Fitting a nanobody to a STAS domain

A binder at this site on a STAS domain-containing protein faces two kinds of chemistry. A helix exposes nonpolar side chains, while a nearby loop and strand offer charges and backbone hydrogen bonds. A nanobody spanning both has to make up for the water it displaces. Structures and outcomes here are computed rather than measured, with each variant judged by how a structure prediction model scores its interface.

Target sequence: MPVPILKQGPILIATVQSALTDSDTERLRHDLMERVSRFRAQGIVVDVTAIDVMDSFAARSLQTIAHMTRLRGATTVIVGLQPEVAFSMVQLGLTFDDMKTALDLEEGVALLNKQLGLRKSTIGPDGGG

Starting nanobody: ELQLVESGGGLVQAGGSLTVSCAASGRTDGIIAKGWSRQAPGKERELVAGISDTGIDFYADTVKGRFTISRDNAKNTLYLQMNSLKPEDTAMYYCAAQRNTDDQSLVPYWGQGTQVTVSG

Predicted complex (target, then binder):
């Protein structure tokens, strides 16, 4: 039931494989916050491609996760958001001011790498050249 | 800015039919889902029907089989055909859309609503 979290450089990737229970959601929040701090992560991808339903607790919790991790310096991107789920989040009265969206994991990672790469690694490979 | 304007609401007898429309203007690119919600007096707003940018539709159980959502992309217009109307369908009907903006943020948009009243 735990959400798998992979580290890929400064990016954490959480893959939500099934509808989140309240306890799964709380565990995910705790795990992401711990790993953002521990690894000084700068980006988080939350992949919800496998989710075809999302209740108000899960949606509000993702909103909270994005907000709290942003306060710790990490940008959150949600990917794979199915249209019915996206529309449901609007109906719940939720806004997602603290996160970005992308079509899939590849695009989400690319978006984060572009933003973070321009800020972190401009002196590396170009400076060697 | 994306703007949504509903029309076509009115008074209709139970068992009757009505079509409401939602015209979108302004920034219509990046809409990933759009649809209809409704709110009866003293009740919470609820999802009625929606449709994705690829044409996949979805419905609340309470309207499935009676309501049909459709779109005309050339006119940027969303339709809700309501058949076999019941007094409990009486509500303000709102058009809504979720738009992924140029900077990849999810932004919700709402129309002002159109009243549907089912008598009898």
């Amino acid at each position: 039931m735990p959400v798998p979290i992979l580290k890929q450089g400064p990016i954490l990737i959480a893959t939500v494989q099934s509808a989140l229970t309240d306890s799964d959601t709380e565990r995910l929040r705790h795990d992401l916050m711990e790993r953002v701090s521990r690894f000084r992560a700068q980006g988080i991808v939350v992949d919800v491609t496998a989710i075809d339903v999302m209740d108000s607790f899960a949606a509000r919790s993702l909103q909270t996760i994005a907000h709290m991790t942003r306060l710790r310096g990490a940008t959150t991107v949600i990917v794979g958001l199915q249209p019915e789920v996206a529309f449901s989040m609007v109906q719940l009265g939720l806004t997602f001011d603290d996160m970005k969206t992308a079509l899939d994991l590849e695009e989400g990672v690319a978006l984060l790498n572009k933003q973070l790469g321009l800020r972190k690694s401009t002196i590396g490979p170009d400076g060697g050249g | 800015e994306l703007q949504l304007v509903e029309s076509g609401g009115g008074l209709v007898q139970a068992g009757g039919s009505l079509t409401v429309s939602c015209a979108a203007s302004g920034r219509t690119d990046g809409i990933i889902a759009k649809g209809w919600s409704r709110q009866a007096p003293g009740k919470e707003r609820e999802l009625v029907a929606g449709i994705s940018d690829t044409g996949i539709d979805f419905y609340a159980d309470t309207v499935k089989g009676r309501f049909t959502i459709s779109r005309d992309n050339a006119k940027n217009t969303l339709y809700l055909q309501m058949n076999s109307l019941k007094p409990e369908d009486t509500a303000m009907y709102y058009c809504a859309a979720q738009r992924n903006t140029d900077d990849q943020s999810l932004v919700p948009y709402w129309g002002q609503g159109t009243q549907v009243t089912v008598s009898g």

At the start, the binder's three CDR loops and part of its framework surround the target helix at P83, E84, A86, F87, V90 and Q91. CDR3 also reaches the target strand at K100 and T101. Each trial mutates the binder and is compared with the parent sequence, the best design up to that point.

What does A to V at position 33, in CDR1, do?

Prediction: The mutation is predicted to strengthen binding greatly, and it enters the parent sequence. Alanine touches target P83 and F87, and valine keeps both while also reaching A86. Its extra methyl groups probably fill space against the nonpolar helix. The gain comes even though binder D103 and Q104 lose backbone hydrogen bonds to the target strand.

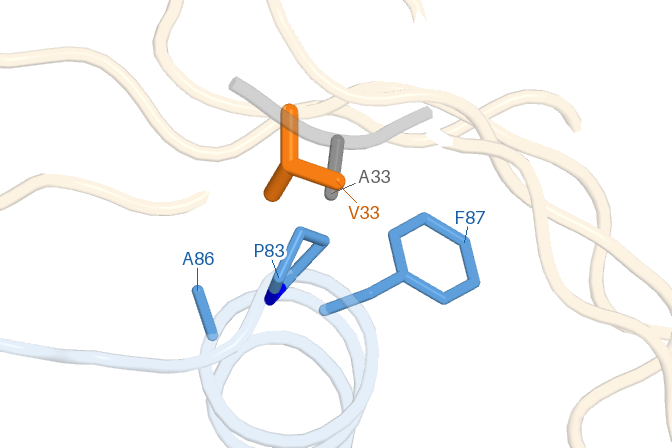
A to V at position 33, with the old side chain gray, the new one orange, and target P83, A86 and F87 blue. Each close-up shows one of several predicted models, with close polar atoms joined by dashes; the text goes by what most predictions agree on, which may be fewer bonds.

What happens with S to W at position 52, Q to S at position 104 and P to Q at position 108?

Prediction: This variant ranks far lower and is dropped. In the parent sequence, S52 in CDR2 meets target P83, while in CDR3, Q104 meets target K100 and P108 rests against target V90, G93 and L94. The model cannot place the variant reliably, so the contacts cannot show which mutation is responsible.

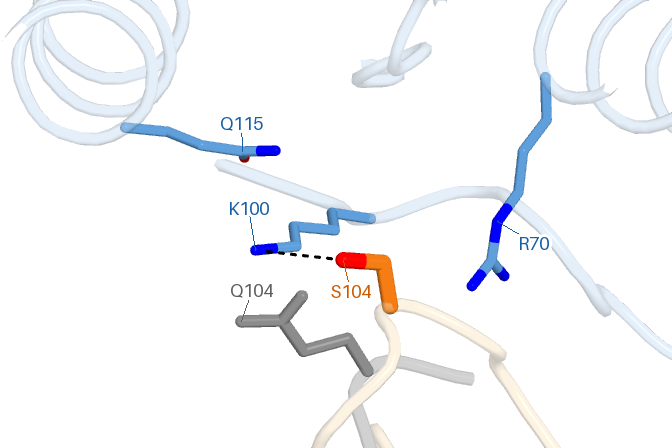
Q to S at position 104, with target R70, K100 and Q115.

What about P to M at position 108 alone?

Prediction: The predicted effect is strongly negative, so proline stays. Its compact ring lies against target V90, G93 and L94 and restricts the binder's backbone. With methionine, no dependable binding geometry emerges. A long, flexible side chain may fit poorly here or fail to hold CDR3 in shape.

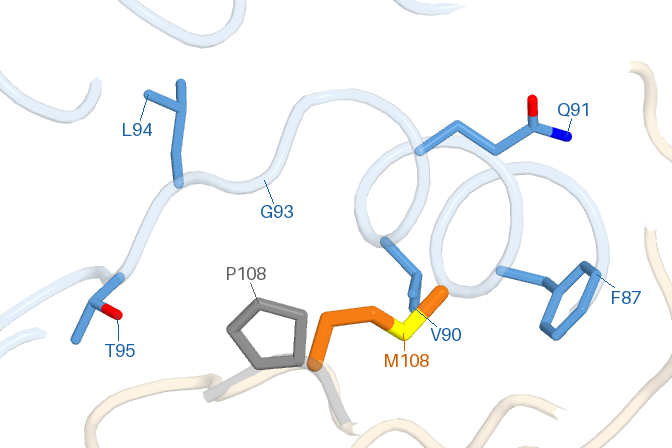
P to M at position 108, laid onto the parent's pose, with target V90, G93 and L94.

How does S to F at position 105, in CDR3, fare?

Prediction: It underperforms badly in silico and is discarded. Serine donates a hydrogen bond to target D97, which phenylalanine cannot do. The ring instead lies against target T101 and L111, and the binder shifts, losing the contact between its V33 and target A86. Making room for the ring seems to disturb the fit elsewhere.

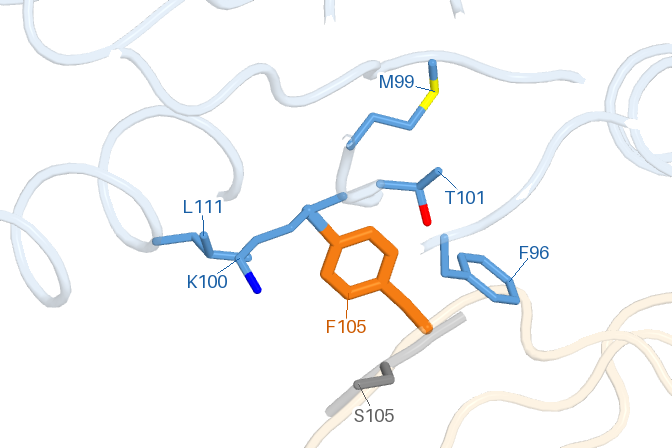
S to F at position 105, with the old binder laid onto the new pose near target T101 and L111.

What follows from I to F at position 32, K to S at position 34 and Q to N at position 104?

Prediction: The combination is superior by the score and becomes the parent sequence. In CDR1, I32 only grazes target A86, whereas F32 settles against both P83 and A86. Position 34 stays at the fringe of target F87. In CDR3, N104 keeps the contact with target K100, adds L111 and pairs its backbone with that of T101. Binder D103 also gains a salt bridge and a backbone hydrogen bond to target K100. Better helix coverage and strand pairing may both help, but no single mutation can take the credit.

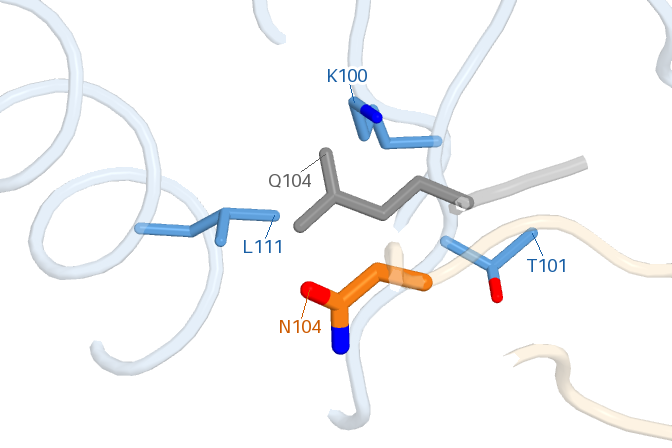
Q to N at position 104, with the old binder laid onto the new pose near target K100, T101 and L111.

How do V to W at position 33, A to F at position 96 and L to V at position 106 work together?

Prediction: They are predicted to weaken binding sharply, and none is kept. W33 loses valine's contact with target F87, which binder position 96 still touches. V106 trades target T101 for M99 and K100 and forms a backbone hydrogen bond with target F96. The binder shifts, pulling its F32 off the helix and breaking the bond from its S37 to target Q91. The added rings plausibly crowd the helix.

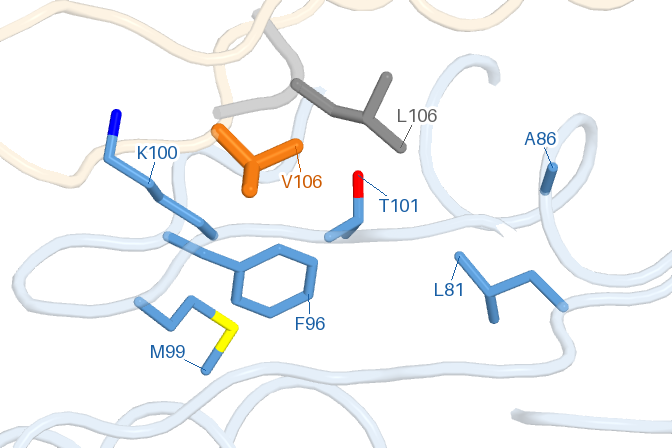
L to V at position 106, with target F96, M99, K100 and T101.

What is the effect of Q to I at position 98, in CDR3?

Prediction: Isoleucine outperforms glutamine in silico and is carried forward. Both touch target A86 and V90, but glutamine also forms a hydrogen bond to the A86 backbone. That bond disappears, as do those from binder N100 and S105 to the target. A branched hydrocarbon apparently suits this nonpolar patch well enough to outweigh the losses.

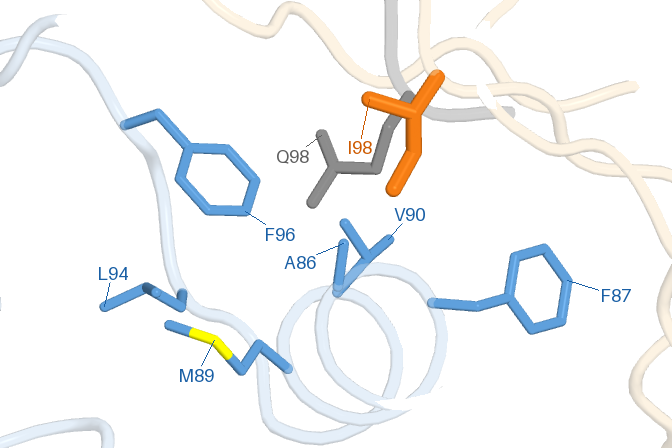
Q to I at position 98, with target A86, V90 and their neighbors.

What comes of I to V at position 98, N to G at position 104 and S to T at position 105?

Prediction: The variant is inferior by the score, leaving the parent sequence unchanged. V98 still reaches target V90 but no longer A86. G104 keeps the backbone pairing with target T101 but has no side chain to lay against K100 and L111. T105 gains a hydrogen bond to target K100, while binder S37 and D103 lose hydrogen bonds. Reduced side chain contact is a likely cost.

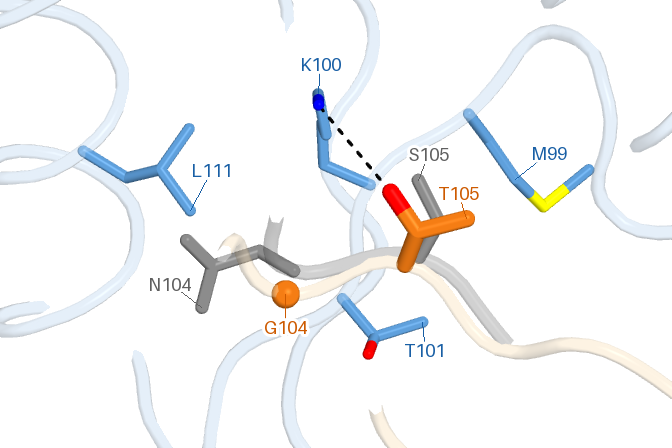
N to G at position 104 and S to T at position 105, with target M99, K100, T101 and L111.

And S to T at position 105 by itself?

Prediction: The predicted effect is neutral, and serine stays. Either small hydroxyl side chain merely brushes target M99 and K100. This suggests that the previous trial's loss involves position 98, position 104 or both.

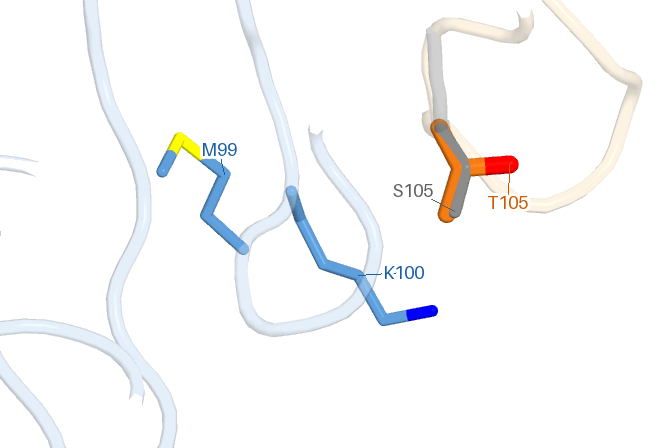
S to T at position 105, with target M99 and K100.

Where do F to Y at position 58, D to R at position 103 and L to G at position 106 lead?

Prediction: Together they rank far lower and are set aside. In the parent sequence, F58 in CDR2 covers target E84 and F87, D103 pairs with target K100, and L106 lies against target F96 and T101. Arginine could repel the lysine, glycine removes a nonpolar side chain, and tyrosine adds a hydroxyl to accommodate. The variant's placement is too uncertain to separate these possibilities.

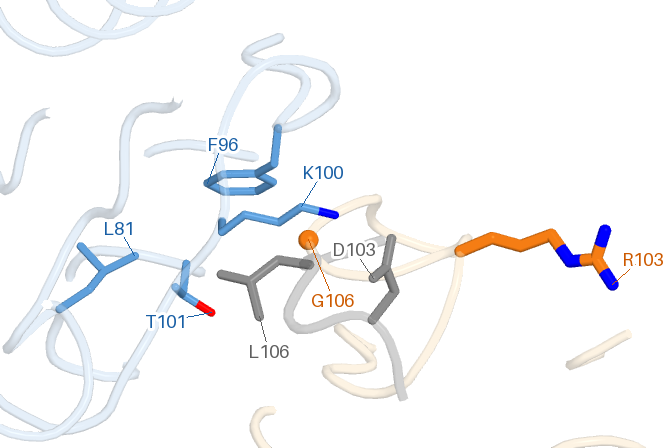
L to G at position 106 and D to R at position 103, laid onto the parent's pose, with target F96, K100 and T101.

What does S to P at position 105 do?

Prediction: Proline is predicted to weaken binding greatly and is not adopted. Where serine skims target M99 and K100, proline contacts F96 and D97. However, binder D103 loses its salt bridge, and N104 loses both its contact with target K100 and its backbone pairing with T101. Proline's constrained backbone probably bends the loop away from the strand.

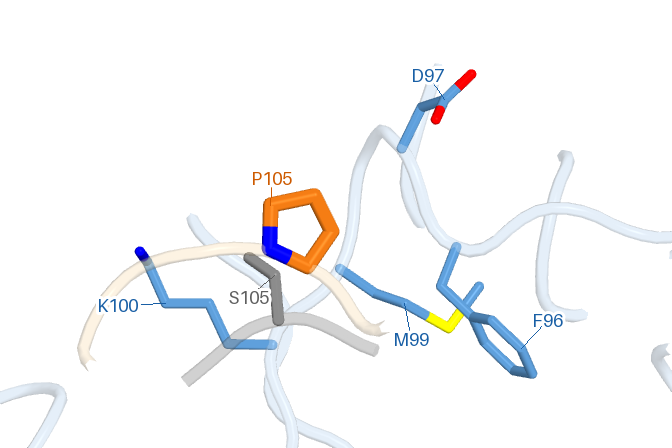
S to P at position 105, with target F96, D97, M99 and K100.

How does D to Q at position 103 compare?

Prediction: It ranks about level, so aspartate remains. Neutral glutamine gives up the salt bridge with target K100 but keeps the backbone hydrogen bond. The charge pair seems to add little, perhaps because water competes for both partners.

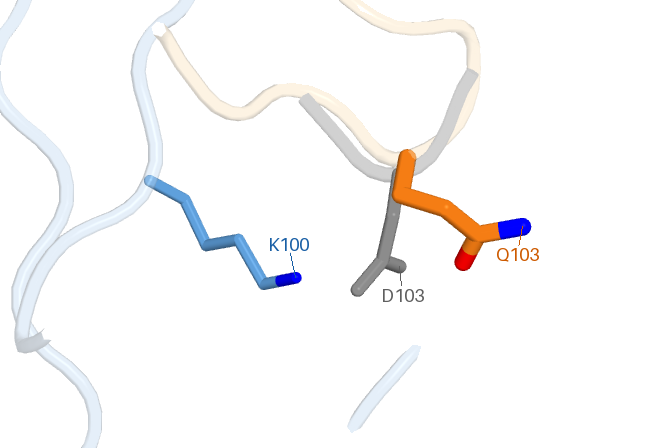
D to Q at position 103, with target K100.

What happens with L to V at position 106 alone?

Prediction: Valine underperforms in silico, and leucine is retained. Both touch target F96 and T101, and binder N104 even gains a hydrogen bond to the T101 backbone, so the contacts do not explain the loss. Leucine's longer reach may give a snugger fit.

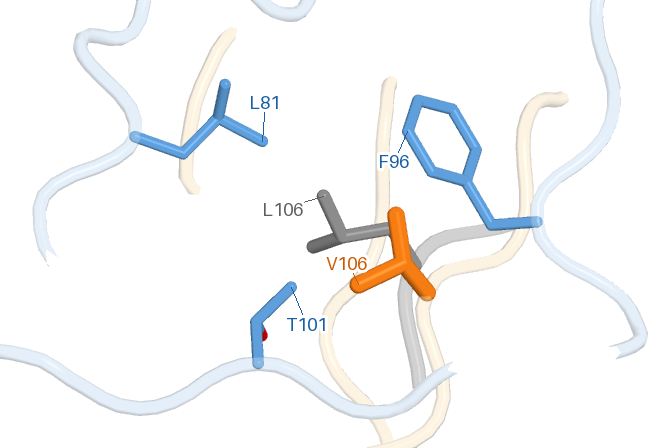
L to V at position 106, with target L81, F96 and T101.

What about G to F at position 35, in CDR1?

Prediction: The variant is far inferior by the score and is dropped. Glycine hardly reaches target F87, while phenylalanine presses on both F87 and V90. In exchange, binder V33 and A96 lose target F87, and framework W110 loses target Q91. Glycine appears to leave room for the target's ring to nestle among the surrounding side chains.

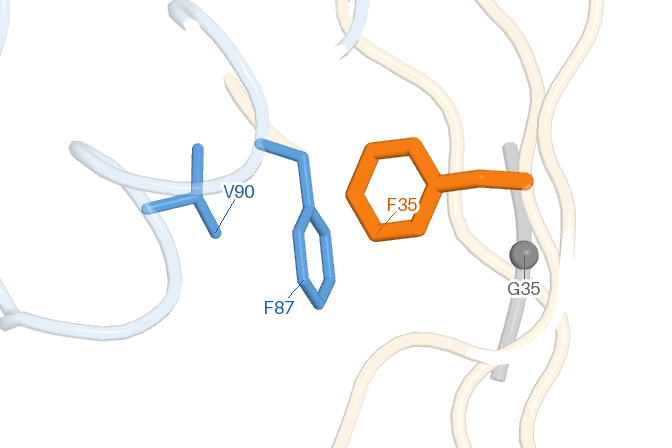
G to F at position 35, with target F87 and V90.

How does D to E at position 103 fare?

Prediction: Predicted binding is essentially unchanged, and the parent sequence stands. Glutamate keeps the negative charge and the backbone hydrogen bond to target K100, but not the salt bridge. As with glutamine, this suggests that the side chain contributes little here.

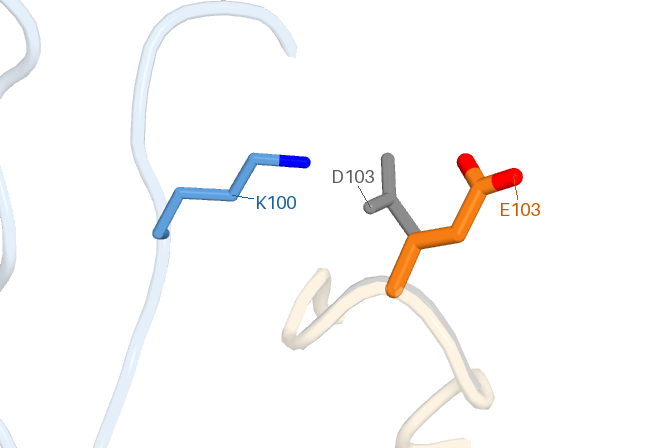
D to E at position 103, with target K100.

What results from V to K at position 33, S to N at position 105 and L to I at position 106?

Prediction: The predicted effect is heavily negative, and the mutations are discarded. In the parent sequence, V33 sits against target P83 and F87, S105 lies near M99 and K100, and L106 meets F96 and T101. Burying a charged lysine against the nonpolar helix is a plausible cause, but the model finds no trustworthy arrangement, and the other mutations may contribute.

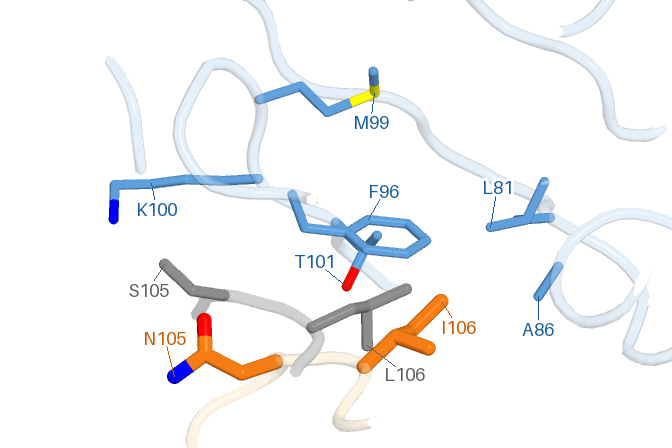
L to I at position 106 and S to N at position 105, with target F96, M99, K100 and T101.

The best design combines I to F at position 32, A to V at position 33, K to S at position 34, Q to I at position 98 and Q to N at position 104. It ranks far higher than the start, and its interface is predicted with confidence.

Final nanobody: ELQLVESGGGLVQAGGSLTVSCAASGRTDGIFVSGWSRQAPGKERELVAGISDTGIDFYADTVKGRFTISRDNAKNTLYLQMNSLKPEDTAMYYCAAIRNTDDNSLVPYWGQGTQVTVSG

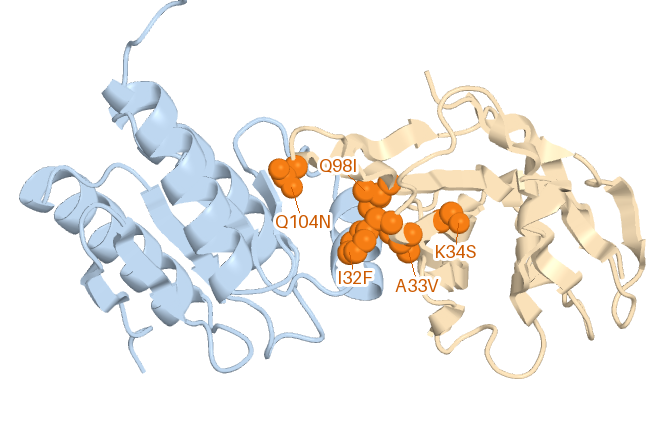
The final complex, with the target pale blue, the binder pale orange and side chains that differ from the start as orange spheres.

Against this target, the predictions favor a close nonpolar fit around the helix. Binder F32 and V33 cover target P83, A86 and F87, helped by L47, S52, F58 and A96. Binder I98, P108 and W110 gather around target V90, while S37 supplies a hydrogen bond to target Q91. Branched hydrocarbons of moderate size suit binder positions 33 and 98, glycine leaves room at 35, and proline is preferred at 108.

Along the target's loop and strand, the predictions favor backbone hydrogen bonds from CDR3 to K100 and T101, with asparagine at binder position 104, a small hydroxyl side chain at 105 and leucine at 106. Position 103 accepts aspartate, glutamate or glutamine. They argue against phenylalanine at 35, phenylalanine or proline at 105, valine at 106 and methionine at 108. Bulk or charge at 33 also looks risky, although that evidence comes only from combined mutations.